# Antibody mutations against a Hypocreales short-chain dehydrogenase

The target is a short-chain dehydrogenase from Hypocreales.

Target sequence: MPGISPIVLILGAGPKVGLPTAKAFASRGYKVAVAARSLNEADSTDSQLNIKSDFANPDDVVNAFVKVKRELGIPSVVIYNGMS

Starting Fv (heavy chain H: and light chain L:, each numbered sequentially): VH: QVQLKQSGPGLVQPGGSLSITCTVSGFSHTSYKDHWVRQSPGKGLEWLGVISSNGSTTYNTPFTSRLSINKDNSKSQVFFKMNSLQSNDTAIYYCARAEARLQRSFTYWGQGTLVTVSA VL: DIQMTQSPVILSVSPGERVSFSCRASQSVYSLLHWYQQRTNGSPRLLIKYASSLQSGIPSRFSGSGSGTDFTLSINSVESEDIADYYCQQDYSDTLTFGAGTKLELK

Computed backbone of the complex, before any changes:
């Protein structure tokens, strides 16, 4: 059976919700992408992709999906964690 | 402070190979992608490809058979090689970086390397 | 590949005039569109990111607008240092593509 790592994209990740959620999915074998305003993209690792995003701009959502698809693949889970 | 410095201009005979070194300085030691773009009279600005910090590459389709991008992270150097050059490959070749790893809005450009393929 | 069509090929204006550059994509690129300036013998210089976000260090006389397929770069009062070629670049598809450019010259 071919191995397929599932992919989660977390939109709007704060330290109280987004980081714990990212860790929970990573512990279940997910590749994780997190998109939020305060992220440092330089802190990205092979197991967690950080995308600096401001969802007051709706096209930042499109940009996040395009980046995740390019780097990891199509996410099977998307979590939207708040509004602009 | 941030600089991308390219090796000097080249004269290449038809069928020959092109090699350019891009040396990067002034960046924090974070994960960046190194892009290559050329500018020719016939086709204008063309994106050629990209190498990630881990060595993974993506090449623009017309160049996949003759383009090779490599890097040495310890020396902050990126190596661009293209084979089988013809006259329409005469162009200015640039290395470029964005502000962040996943962006493709190029804030930083090398000075360009003029490559002339003699007739 | 997404084709980027810039018009006109050449803009001739007097100092102090307002000028606009047009860029059209062959399909929607949303707002994933960047603008560059290139002076003679220089490398491209990023002006506008994501259709309308002014890059740090770029004078406020530059602005960008549009989304989808139709985009505009504007200079509200042209200065002599603005003599250059101007390029749009889409950032939506896997393969980046650029427009052929518009040359700005002074009358």
């Amino acid at each position: 059976m071919p191995g397929i790592s599932p992919i989660v994209l977390i939109l709007g990740a704060g330290p109280k919700v987004g980081l714990p959620t990212a860790k929970a999915f990573a512990s279940r074998g997910y590749k994780v992408a997190v998109a939020a305003r305060s992220l440092n993209e330089a802190d990205s690792t092979d197991s967690q992709l950080n995308i600096k995003s401001d969802f007051a701009n709706p096209d930042d959502v499109v940009n996040a999906f395009v980046k995740v698809k390019r780097e990891l693949g199509i996410p099977s889970v998307v979590i939207y964690n708040g509004m602009s | 402070q941030v600089q991308l410095k390219q090796s000097g201009p080249g004269l290449v005979q038809p069928g020959g190979s092109l090699s350019i070194t891009c040396t990067v300085s002034g960046f924090s030691h974070t994960s960046y992608k190194d892009h290559w773009v050329r500018q020719s009279p016939g086709k204008g600005l063309e994106w050629l490809g990209v190498i990630s910090s881990n060595g993974s590459t993506t090449y623009n389709t017309p160049f996949t058979s003759r383009l090779s991008i490599n890097k040495d992270n310890s020396k902050s150097q990126v190596f661009f090689k293209m084979n089988s050059l013809q006259s329409n490959d005469t162009a200015i070749y640039y290395c470029a970086r964005a502000e962040a790893r996943l962006q493709r809005s190029f804030t930083y450009w090398g000075q360009g390397t003029l490559v002339t393929v003699s007739a | 590949d997404i084709q980027m069509t810039q018009s006109p090929v050449i803009l001739s204006v007097s100092p102090g005039e307002r000028v606009s550059f047009s860029c059209r994509a062959s399909q929607s690129v949303y707002s994933l569109l960047h603008w560059y300036q290139q002076r003679t013998n220089g490398s491209p210089r990023l002006l506008i990111k994501y259709a309308s976000s002014l890059q740090s260090g770029i004078p406020s006389r530059f602005s960008g607008s549009g989304s989808g397929t139709d985009f505009t770069l504007s200079i509200n009062s042209v200065e002599s240092e603005d003599i250059a070629d101007y390029y749009c670049q889409q950032d939506y598809s896997d393969t980046l593509t650029f427009g052929a450019g518009t040359k700005l010259e002074l009358k």

However plausible they look, all structures and binding effects here are computed rather than measured.

## The heavy-chain loops and CDR-L3

The first candidate, H:R101T in CDR-H3, leaves predicted affinity about the same. The arginine only grazes target Ser44, Leu49 and Glu71, while threonine grazes Glu41, and neighboring H:Leu102 gains a backbone hydrogen bond to target Arg70. Little seems to depend on the long side chain at this stage, and the starting design remains the baseline.

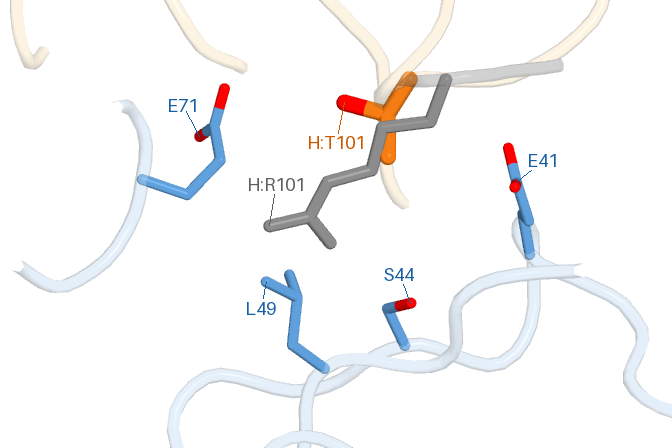
H:R101T with target Glu41, Ser44, Leu49 and Glu71; close-ups show the old side chain in gray, the new in orange and target residues in blue. Throughout, dashed lines are the polar contacts of just the one model drawn; only those that persist from model to model count as bonds in the text.

Combining H:T30D in CDR-H1 with L:D91Q in CDR-L3 decreases predicted affinity sharply. H:Thr30 has no steady contact, and L:Asp91 lightly touches target Arg70. The candidate has no reliable pose to inspect. Removing a negative charge near an arginine could hurt, but the two mutations cannot be separated.

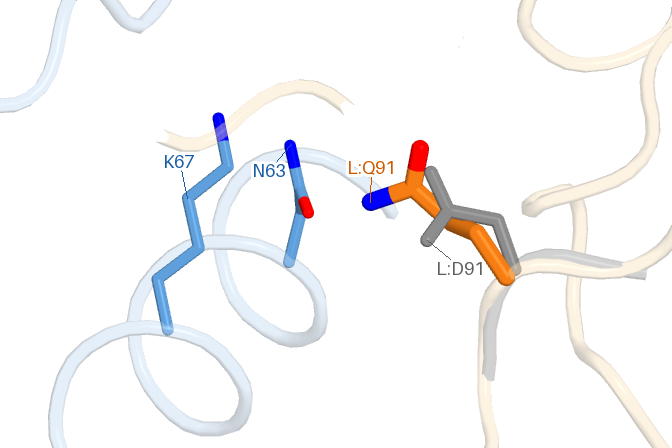
L:D91Q laid onto the earlier design's pose, with target Asn63 and Lys67.

H:T30E alone makes no real difference to predicted affinity. Neither threonine nor glutamate holds a target contact. An acid is therefore tolerated here, which casts suspicion on L:D91Q in the previous pair, although glutamate is an imperfect stand-in for aspartate.

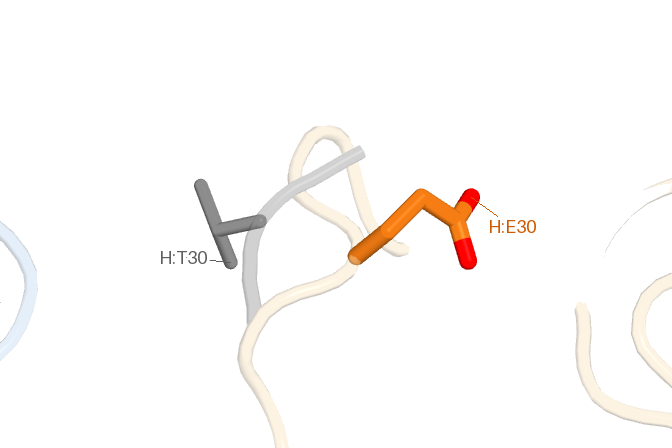
H:T30E, with the old binder laid onto the new pose and no target residue close enough to draw.

With L:S93D, predicted affinity again holds steady. Serine and aspartate both just brush target Arg70. The added charge forms no salt bridge, so the baseline keeps its serine.

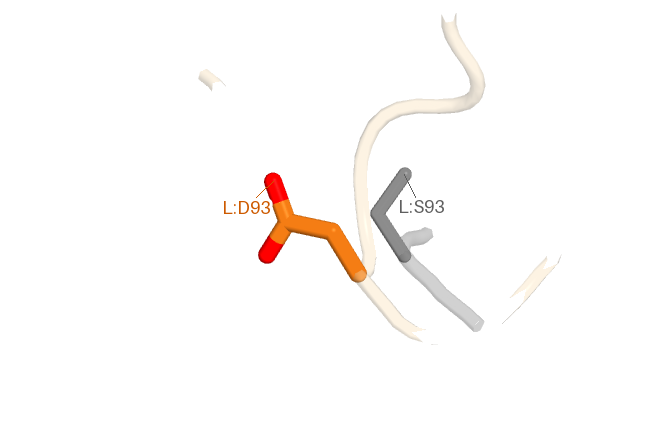
L:S93D, with no target residue near enough to be drawn.

## The light chain along the target helix

Predicted affinity decreases when L:L32T in CDR-L1 is paired with L:Y50I in CDR-L2. In the baseline, L:Leu32 packs against target Asn63, and L:Tyr50 sits at the edge of Asn63 and Lys67. Both replacements are smaller and might leave this helix poorly covered, but the candidate's placement is too uncertain to tell.

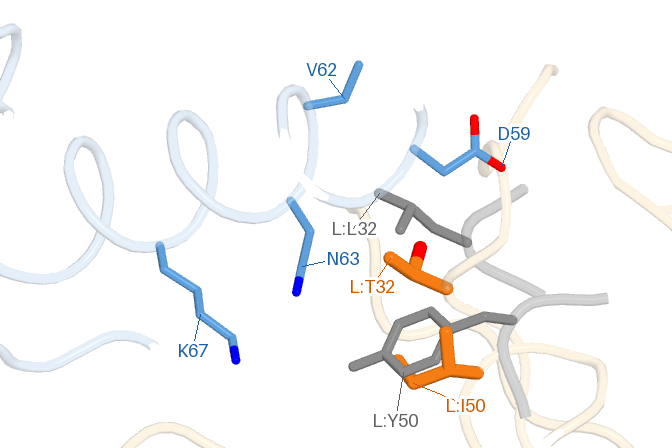
L:L32T and L:Y50I with target Asp59, Val62, Asn63 and Lys67.

The next pair, L:L32S and L:Y92W, also decreases predicted affinity. It replaces the leucine against target Asn63 and the tyrosine against Val66, and no dependable pose results. Serine offers little packing surface and tryptophan needs extra room, so either could be responsible.

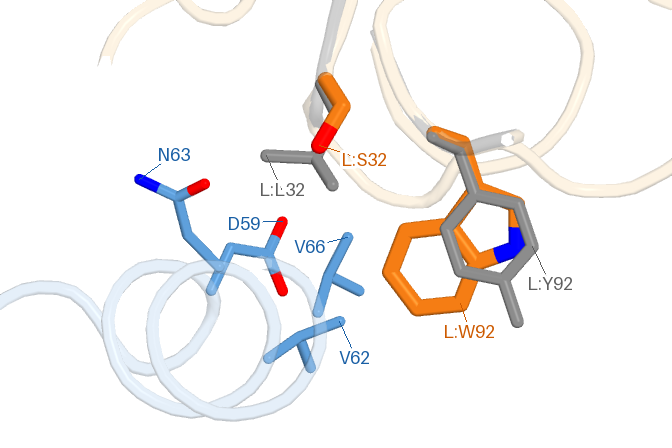
L:Y92W and L:L32S laid onto the earlier design's pose, with target Asp59, Val62, Asn63 and Val66.

L:Y50F on its own brings a decrease in predicted affinity. The tyrosine's contacts with target Asn63 and Lys67 are marginal, yet the phenylalanine version cannot be placed with confidence. Only the hydroxyl is removed, suggesting that a polar tip matters beside these polar residues. Isoleucine, tried earlier, lacks it too.

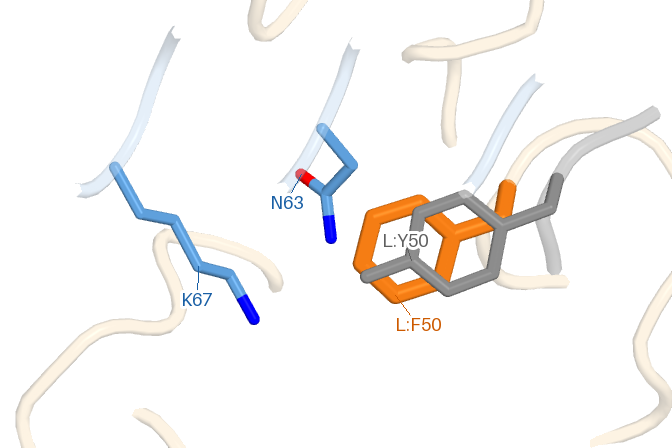
L:Y50F with target Asn63 and Lys67.

Under the charge reversal L:D94K, predicted affinity decreases. The aspartate lies just within reach of target Arg70, where a lysine would plausibly be repelled. That remains an inference, since the new pose is unreliable. The baseline is still the starting design.

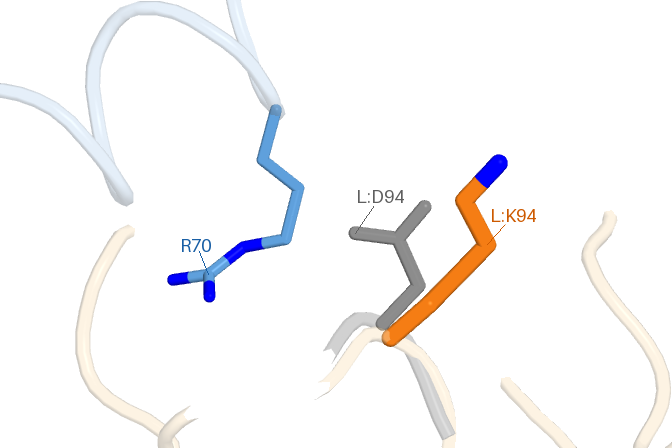
L:D94K with target Arg70.

## The middle of CDR-H3

H:L102H increases predicted affinity. Leucine packs against target Leu49, Lys67 and Glu71. Histidine retains the packing on Lys67 and Glu71, leans on Glu41, and hydrogen-bonds to both Glu41 and the backbone of Asn50. Next door, H:Arg101 settles against the target loop of Ser44, Thr45 and Asp46.

The likely advantage is that imidazole fills space while also satisfying polar groups, which leucine cannot do. This candidate becomes the baseline.

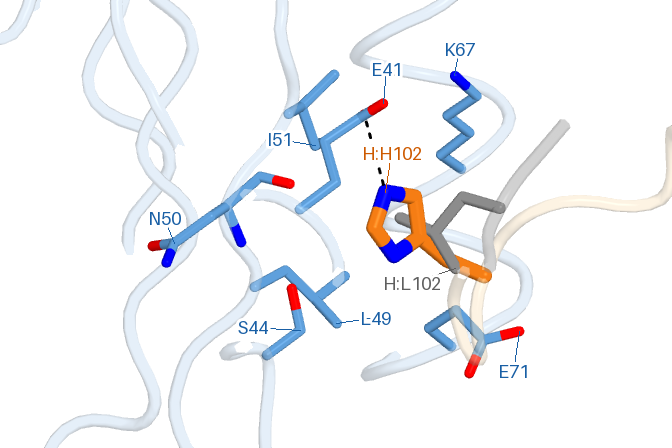
H:L102H with target Glu41, Ser44, Leu49, Asn50, Ile51, Lys67 and Glu71.

## CDR-L1

Predicted affinity decreases steeply with L:Y30W. The tyrosine rests on target Asp59 and Val62, whereas the tryptophan candidate finds no convincing pose. The larger indole may not fit against this part of the helix, so tyrosine stays.

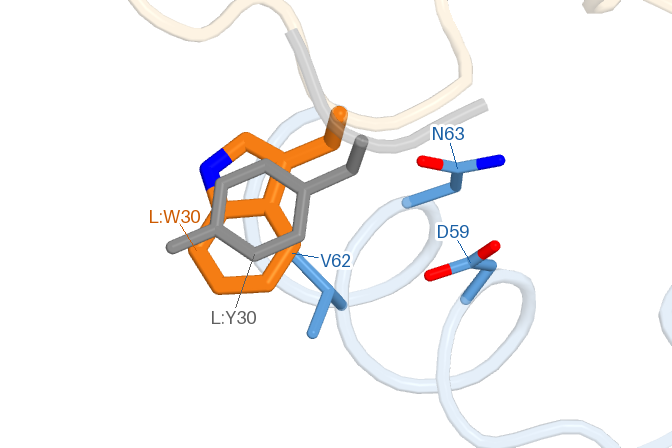
L:Y30W with target Asp59, Val62 and Asn63.

For L:L32I, the result is an increase in predicted affinity. Leucine in the current baseline packs on target Asn63 and Val66, and isoleucine keeps only Asn63. Elsewhere, L:Asp91 gains a salt bridge to target Lys67, and L:Asp94 gains one to Arg70. L:Tyr50 trades its hydrogen bond and packing with Lys67 for packing on Asn63, and H:His102 also loses its packing on Lys67.

The benefit may be indirect, with the differently branched side chain letting the CDR-L3 acids seat better. Isoleucine is carried forward.

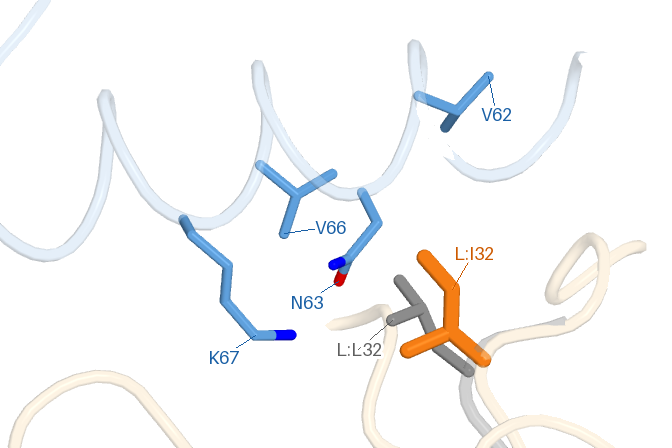
L:L32I with target Val62, Asn63, Val66 and Lys67.

## Around target Lys67 and Arg70

Together, H:Q103D and L:D91E increase predicted affinity. H:Gln103 hydrogen-bonds to target Glu41; the aspartate instead forms a salt bridge with Lys67, despite sitting close to Glu41's like charge. L:Glu91 preserves the aspartate's salt bridges to Lys67 and Arg70 and adds a backbone hydrogen bond to Arg70, while L:Tyr92 and L:Ser93 lose theirs.

H:His102 shifts from target Leu49 to Ile51 and packs on Lys67 again, and L:Tyr50 recovers its hydrogen bond to that lysine. Surrounding Lys67 with complementary partners plausibly outweighs the repulsion, but neither mutation can claim the gain alone. Both enter the baseline.

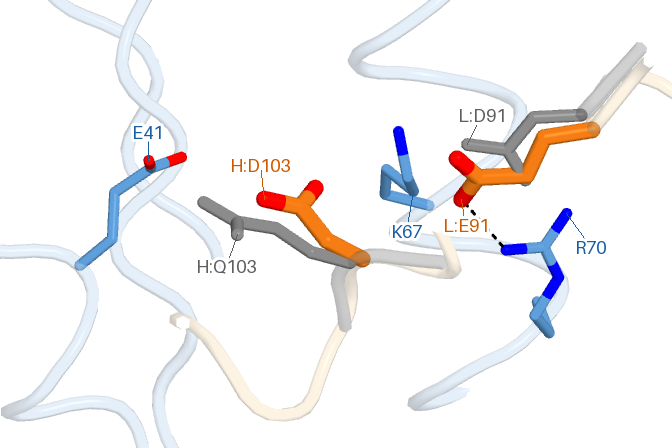
L:D91E and H:Q103D with target Glu41, Lys67 and Arg70.

## The heavy-chain rim and the helix face

H:S31K leaves predicted affinity essentially unchanged. Serine skims target Ser44, Thr45 and Asp46, while lysine skims Ala42 and pairs with no acid. H:Arg101 loses a salt bridge to target Glu71 at no evident net cost. The mutation is not kept.

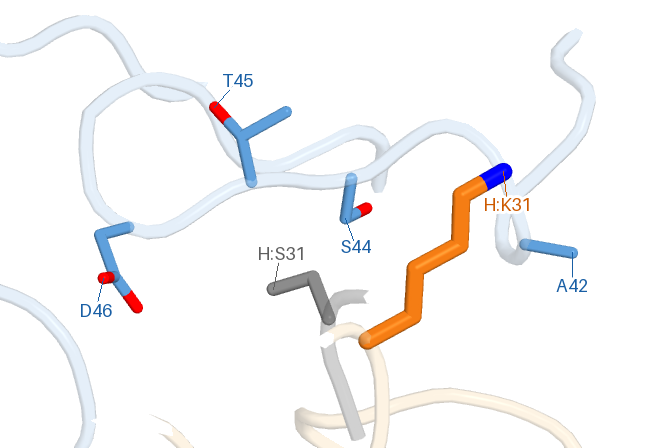
H:S31K with target Ala42, Ser44, Thr45 and Asp46.

A large decrease in predicted affinity follows H:N54D, in CDR-H2, combined with L:I32Y. H:Asn54 faintly contacts target Asp46, and the aspartate has no steady partner. L:Tyr32 makes more contact than isoleucine, hydrogen-bonding to the side chain and backbone of target Asn63 and packing on Asn63 and Val66.

Other contacts move as well. H:His102 regains target Leu49 but loses its hydrogen bond to Glu41. L:Tyr92 regains its backbone bond to Arg70, but L:Glu91 loses its salt bridge there, and L:Tyr50 no longer packs on Asn63. The bulky ring may disturb the wider interface, or the new acid may be unwelcome near Asp46; this pair cannot distinguish the two.

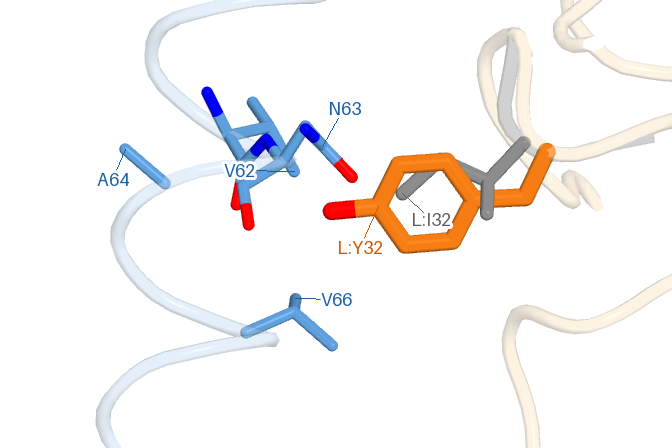
L:I32Y with target Val62, Asn63, Ala64 and Val66.

## Facing target Arg70

Although conservative, H:R104K decreases predicted affinity. Both side chains pack against target Arg70 despite sharing its charge, so the contacts do not explain the difference. One possibility is that arginine's flat guanidinium group stacks on another arginine in a way lysine cannot.

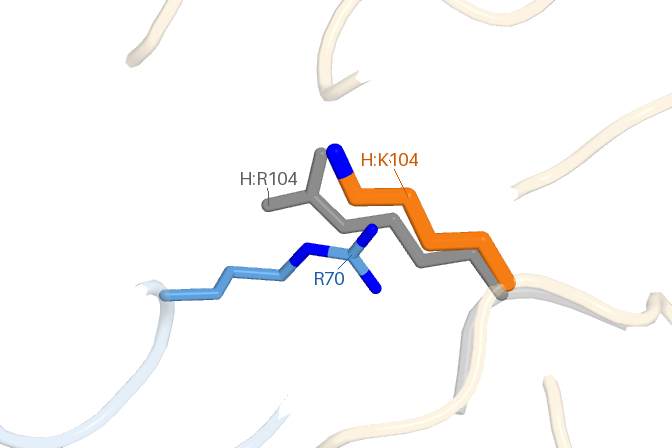
H:R104K with target Arg70.

L:E91Y produces a large decrease in predicted affinity. Tyrosine keeps the backbone hydrogen bond to target Arg70 and packs against it, but forfeits the salt bridges to Lys67 and Arg70. L:Tyr92 and L:Ser93 regain backbone bonds to Arg70, while H:His102 loses its packing on Ile51 and H:Arg104 its packing on Arg70. This position appears to need a negative charge, which also fits the earlier glutamine candidate.

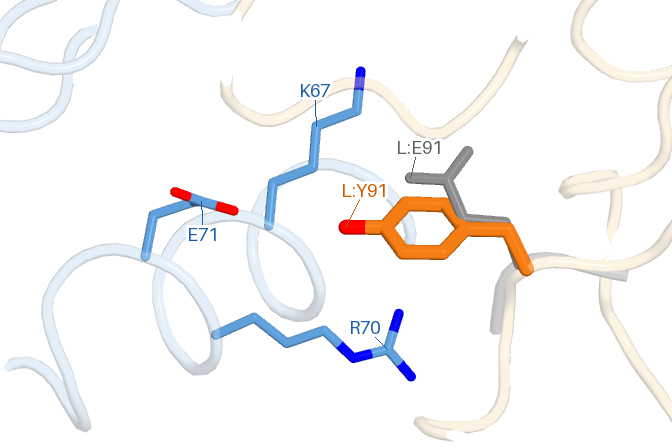
L:E91Y with target Lys67, Arg70 and Glu71.

## The overall interface

The best design carries H:L102H, H:Q103D, L:L32I and L:D91E. Its predicted affinity is far higher than the starting design's, and its interface is modelled with confidence.

Final sequences: VH: QVQLKQSGPGLVQPGGSLSITCTVSGFSHTSYKDHWVRQSPGKGLEWLGVISSNGSTTYNTPFTSRLSINKDNSKSQVFFKMNSLQSNDTAIYYCARAEARHDRSFTYWGQGTLVTVSA VL: DIQMTQSPVILSVSPGERVSFSCRASQSVYSILHWYQQRTNGSPRLLIKYASSLQSGIPSRFSGSGSGTDFTLSINSVESEDIADYYCQQEYSDTLTFGAGTKLELK

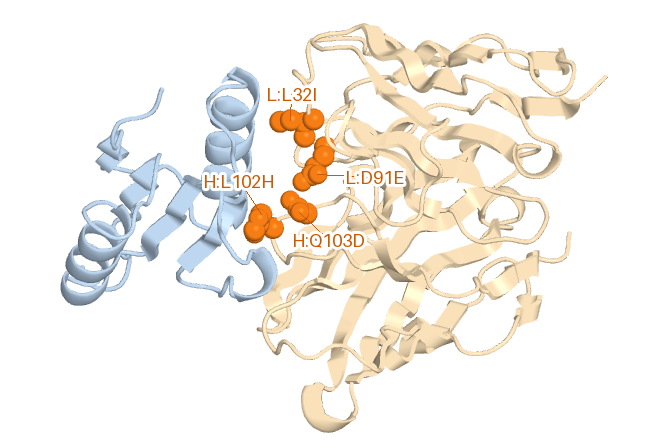
The whole final complex, with the target pale blue, the binder pale orange and side chains that differ from the start as orange spheres.

The predictions favor acids facing target Lys67 and Arg70: L:Glu91 bridges both, H:Asp103 pairs with Lys67, and L:Asp94 with Arg70. They also favor a polar ring at H:102, where histidine packs and hydrogen-bonds to target Glu41 and the Asn50 backbone. Basic residues serve the target's acids, with H:Lys33 and H:Arg101 meeting Glu71 and the latter also reaching Asp46, though threonine was tolerated at H:101 early on.

Along the target helix, the modelled preference is for a medium-sized hydrophobe, isoleucine, at L:32 against Asn63, and for tyrosines at L:30 and L:50. L:Tyr92 covers target Val66, while L:Ser31 and framework L:Ser67 hydrogen-bond to Asp59.

The predictions argue against tyrosine at L:91, lysine at L:94 or H:104, tryptophan at L:30, and removing the L:Tyr50 hydroxyl. Small polar residues or tyrosine at L:32 are suspect, but were tried only in pairs. Charges added at the margins without gaining a partner, as in H:T30E, H:S31K and L:S93D, bring no predicted benefit.